Mutational analysis of a nanobody against a heavy metal transport/detoxification protein

A helical arginine, flanked by acidic side chains from the starting nanobody, was the most distinctive residue of the site examined here. The target was a heavy metal transport/detoxification protein from Pseudomonadota, or possibly one domain of it. All structures were modelled, and every statement about binding is a prediction drawn from those models, not a measurement.

Target sequence: MAHQGQGPAGDRVELLMQVEGMTCAGCVEAVTRAIRRLDPEAAVAVDLGQGRVSVTTDAQAIDVAQVLQRAGYEARAMTG

Starting nanobody: QVQLVESGGGLVQAGGSLRLSCAASGFTGTPLIDHWYRQAPGKEREWVAAIVVESGSTHYADSVKGRFTISRDNAKNTVYLQMNSLKPEDTAVYYCNVVAGDPGGGEYDYWGQGTQVTVSA

Residues are numbered sequentially along each chain, without an antibody numbering scheme, and all mutations were in the binder. The arginine, target R37, formed salt bridges with binder E107 and D109 in CDR3. CDR1 lay against target L38 and R70, CDR2 reached target D63 and its neighbours, and framework W47 rested on target P40 and E41.

1. The call for S57->I + E107->R was weakened predicted binding relative to the starting design. In CDR2, S57 had hydrogen-bonded to target Q60 and D63, while E107 had paired with target R37. The mutant could not be placed reliably. Isoleucine lacks a hydroxyl and arginine would face a like charge, so either mutation could have been responsible.

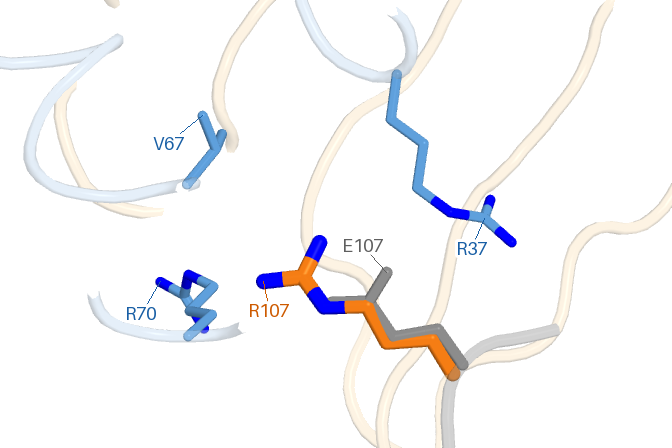
E107->R is laid onto the earlier pose near target R37, V67 and R70, with the old side chain gray, the new one orange and target residues blue. These views use one predicted model apiece and draw its polar contacts as dashes; a bond that most other predictions lack is treated as absent in the text.

2. L32->I + I33->E + E107->D impaired modelled binding. The CDR1 residues L32 and I33 had rested against target R70 and L38, respectively. No dependable pose emerged, and the effects of altering these contacts could not be separated from that of shortening the acid that had reached target R37.

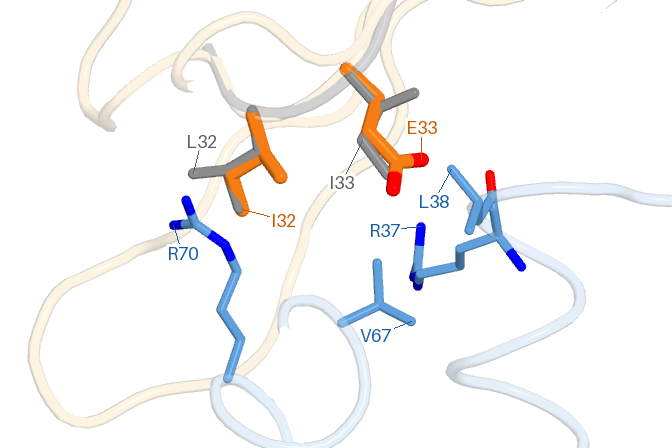
I33->E and L32->I are overlaid on the earlier pose beside target R37, L38, V67 and R70.

3. For predicted binding, S57->Q was harmful. Its placement on the target was uncertain. Glutamine can also form hydrogen bonds, so the result suggested that the space beside target Q60 and D63 suited the short reach of serine.

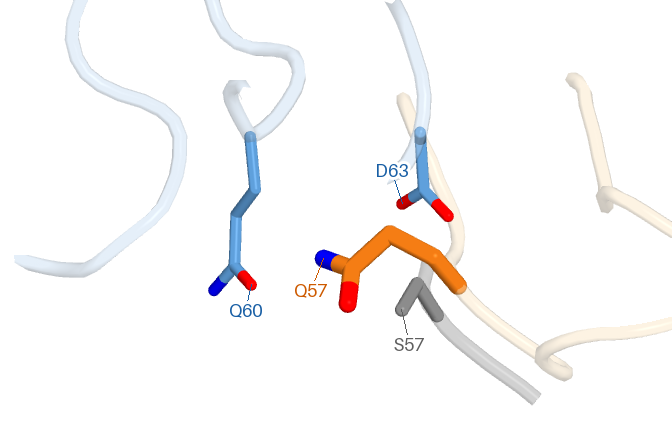
S57->Q is shown with target Q60 and D63.

4. The H35->Y mutant looked, by prediction, like a worse binder than the starting design. H35, in CDR1, had hydrogen-bonded to the backbone of target R37 and leaned on target P40. The mutant's pose was unresolved, but the longer tyrosine probably could not reproduce the geometry of that bond.

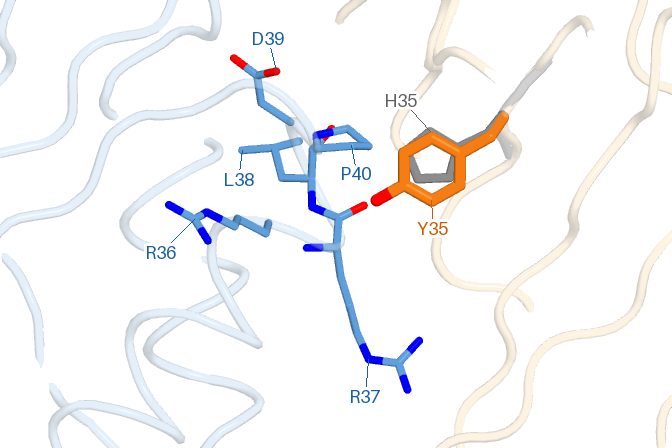
H35->Y is superimposed on the earlier pose beside target R36 through P40.

5. H35->F + D109->E was predicted to weaken binding, and it gave no trustworthy arrangement. Phenylalanine has no side-chain donor for the backbone of target R37, while glutamate lengthened an acid that had already reached that arginine. The first change echoed the previous mutant, although neither was isolated here.

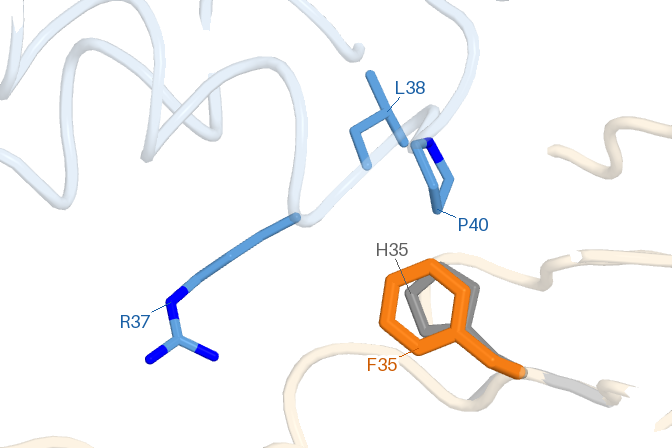
H35->F is placed on the earlier pose with target R37, L38 and P40.

6. L32->F + I51->F improved modelled binding. F32 kept the contact of leucine with target R70, and an aromatic face may suit the flat, charged end of an arginine. In CDR2, I51 had made no lasting contact, and F51 only grazed target H3. Neither mutation could be credited alone, and both were carried forward in the best design so far.

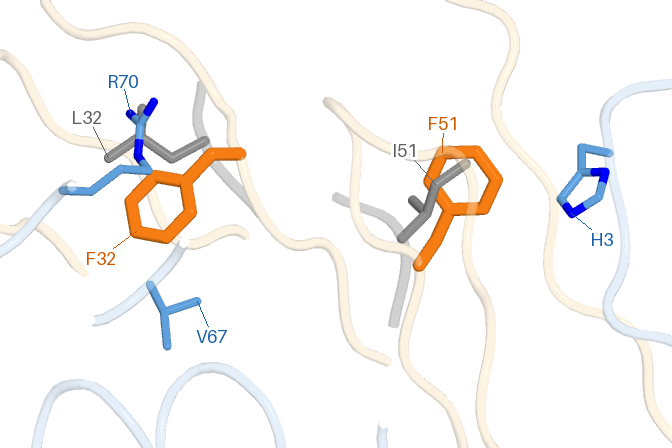
L32->F and I51->F are shown with target H3, V67 and R70.

7. For expected binding, V52->L was detrimental. This CDR2 position lay against target D63 before and after the mutation, but the hydrogen bond from binder H59 to the backbone of target L38 disappeared. The longer side chain may have shifted the loop on the target surface.

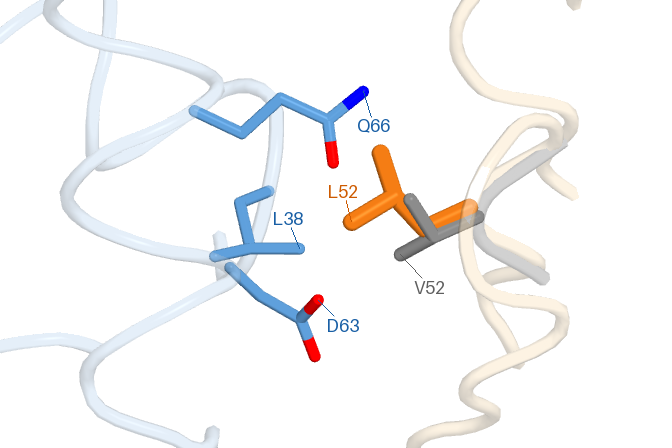
V52->L appears beside target L38, D63 and Q66.

8. The F32->Y + I33->W + G101->E mutant was predicted to be a far worse binder than the best design so far. F32 and I33 had contacted target R70 and L38, and the backbone of G101 in CDR3 had hydrogen-bonded to target R70. No convincing pose was found. Crowding by tryptophan or loss of glycine's flexibility were plausible causes, but remained untested individually.

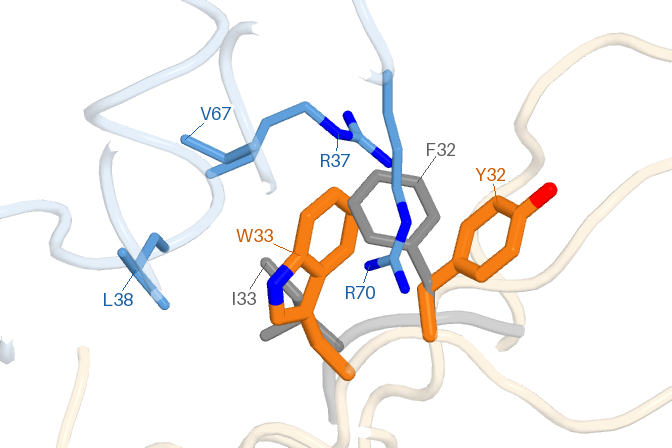
I33->W and F32->Y are drawn with target R37, L38, V67 and R70.

9. The prediction for I33->A was weakened binding, and the mutant had no well-defined position on the target. Alanine removed most of the side chain that had met target L38, suggesting that position 33 needed enough length to reach this leucine.

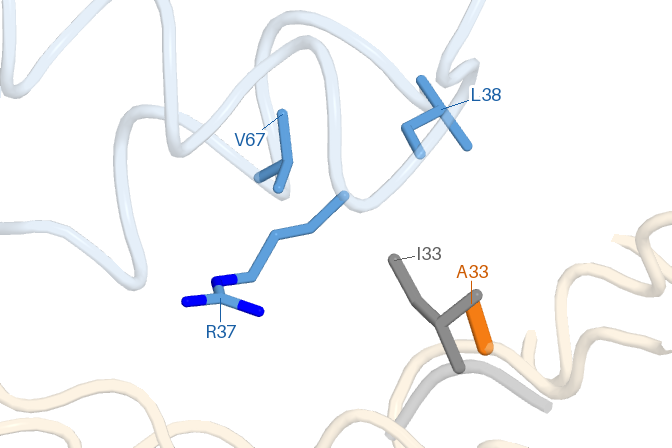
I33->A is shown near target R37, L38 and V67.

10. H59->I greatly improved modelled binding. In CDR2, H59 had hydrogen-bonded to the backbone of target L38 and touched target D39 and A59. Isoleucine gave up that bond but fitted against target L38, D39, D58 and A59. Despite the aspartates lining it, this patch apparently rewarded close nonpolar packing more than the hydrogen bond. The mutation was retained in the best design so far.

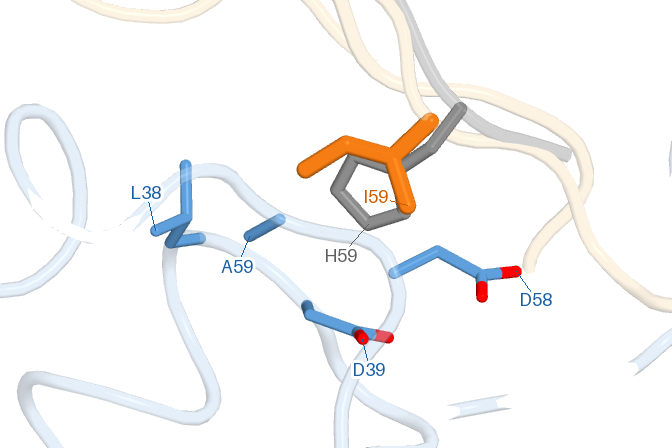
H59->I is shown among target L38, D39, D58 and A59.

11. For predicted binding, I33->S + E54->K + S57->V was severely harmful. I33 had contacted target L38, while the CDR2 residues E54 and S57 had hydrogen-bonded to target Q66 and D63, respectively. The mutant could not be positioned with any assurance. Shortening residue 33 and replacing S57 both recalled earlier losses, but the share of the charge reversal at 54 was unknown.

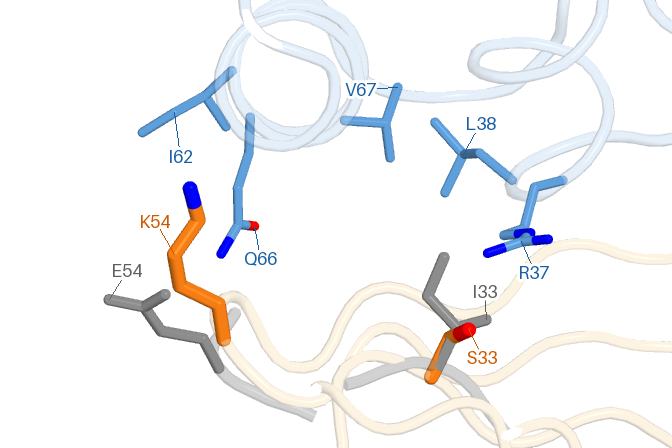
I33->S and E54->K are laid onto the earlier pose near target R37, L38, I62, Q66 and V67.

12. The I33->E + D34->Y + V99->F mutant looked, in the model, like a better binder than the best design so far. E33 still lay against target L38, presumably through its methylene groups, and F99 in CDR3 preserved the contact of valine with target R37 while offering it an aromatic ring. Neither residue at CDR1 position 34 touched the target consistently. Elsewhere, binder H35 moved from target P40 to L38, and binder F32 lost contact with target Q66 and V67. Target R12 gained a hydrogen bond from the backbone of binder Y60 and a salt bridge with binder D62. The gain could have reflected this resettling and belonged to no single mutation, although it showed that E33, also present in the second mutant, could be accommodated. All three mutations were carried forward.

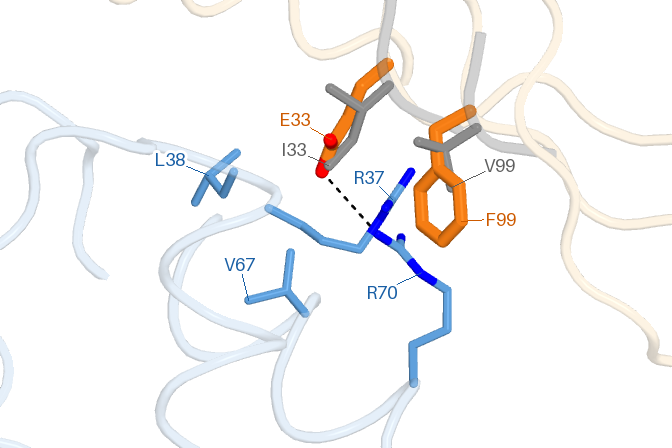
I33->E and V99->F are displayed with target R37, L38, V67 and R70.

13. I59->D was called as binding far more weakly than the best design so far, a prediction that came without a credible pose. Isoleucine had nestled against target L38, D39, D58 and A59. Aspartate would offer less nonpolar surface and bring a negative charge toward the target's own aspartates, which probably explained the loss.

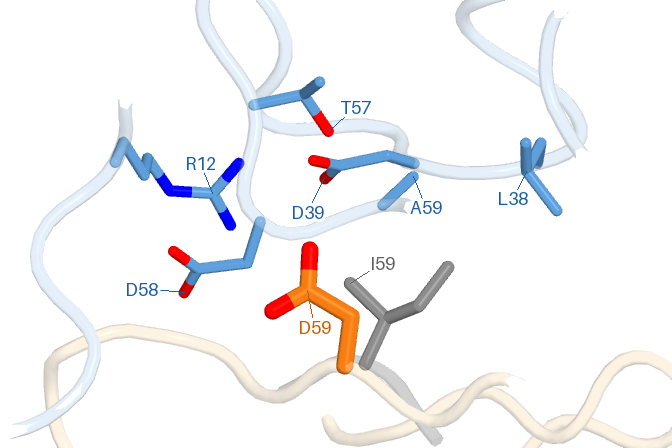
I59->D is overlaid on the earlier pose among target R12, L38, D39, T57, D58 and A59.

14. F99->E + D109->Q impaired computed binding. E99 replaced the ring's contact with target R37 by salt bridges to target R37 and R70. However, Q109 only brushed target R37, where aspartate had formed a salt bridge, and binder I59 lost contact with target D58. The new ion pairs apparently did not compensate for these combined losses.

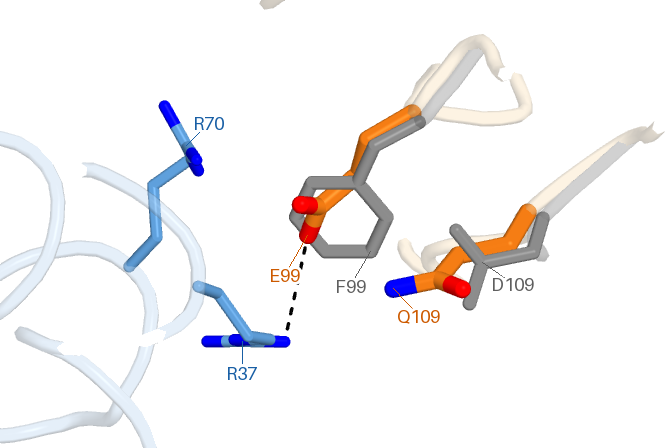
F99->E and D109->Q are shown with target R37 and R70.

15. For predicted binding, F32->E + E33->D was very harmful. E32 stayed against target R70 and added a salt bridge to it. D33 also paired with target R70 but left target L38, as did binder H35. Uncovering the leucine and removing the aromatic ring may have cost more than solvent-exposed ion pairs could repay.

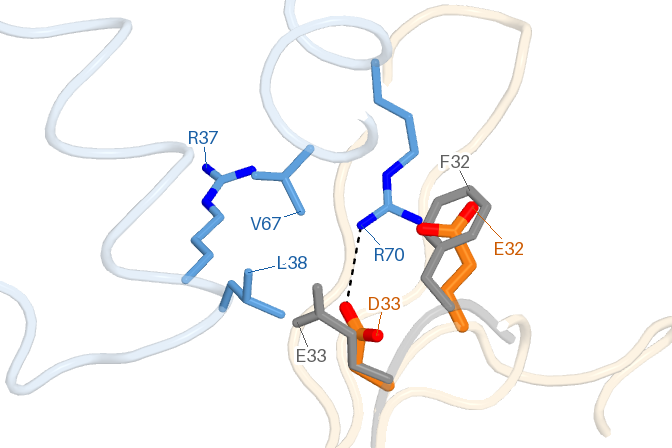
E33->D and F32->E are drawn near target R37, L38, V67 and R70.

16. The H35->S mutant was expected to be a worse binder than the best design so far. Histidine had hydrogen-bonded to the backbone of target R37 and rested against target L38, whereas serine made no persistent contact. Together with the tyrosine and phenylalanine mutants, this suggested that the position required both the reach and the hydrogen-bonding geometry of histidine.

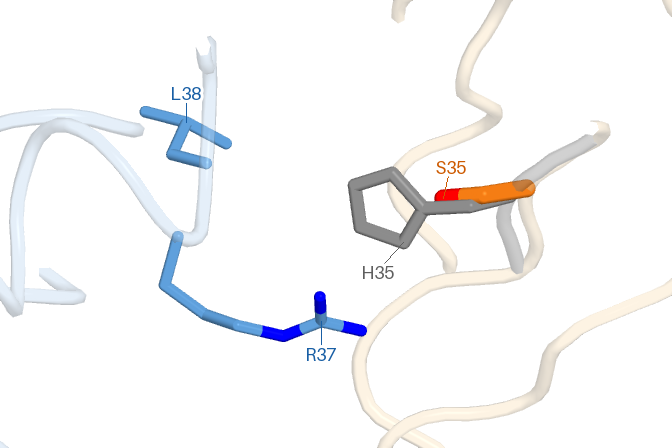
H35->S is shown beside target R37 and L38.

The best design overall was the twelfth mutant, carrying L32->F + I33->E + D34->Y + I51->F + H59->I + V99->F. Its interface was modelled with confidence, and it was predicted to bind far better than the starting nanobody.

Final nanobody: QVQLVESGGGLVQAGGSLRLSCAASGFTGTPFEYHWYRQAPGKEREWVAAFVVESGSTIYADSVKGRFTISRDNAKNTVYLQMNSLKPEDTAVYYCNVFAGDPGGGEYDYWGQGTQVTVSA

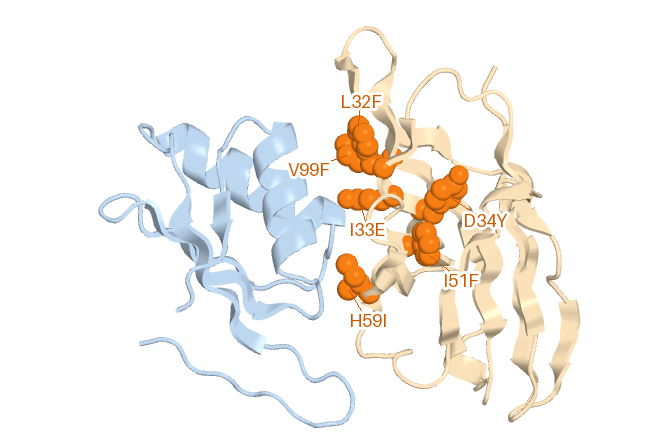
The final complex shows the target in pale blue and the binder in pale orange, with side chains that differ from the start as orange spheres.

Overall, the predictions favored close packing around target L38. The clearest case was binder position 59, where isoleucine was preferred to histidine and strongly preferred to aspartate. Position 33 appeared to need the length of isoleucine or glutamate, and position 35 was best left as histidine, bonded to the backbone of target R37. Phenylalanines at binder 32 and 99 met target R70 and R37, with binder D109 supplying a salt bridge to the latter, although these choices were only tested in combination. Beside target D63, the small binder residues V52 and S57 were favored, while framework W47, D62 and K65 engaged the target's loops. The predictions argued against enlarging 52 or 57, shortening 33, replacing H35, placing an acid at 59, or trading packed contacts for additional salt bridges to the target's arginines.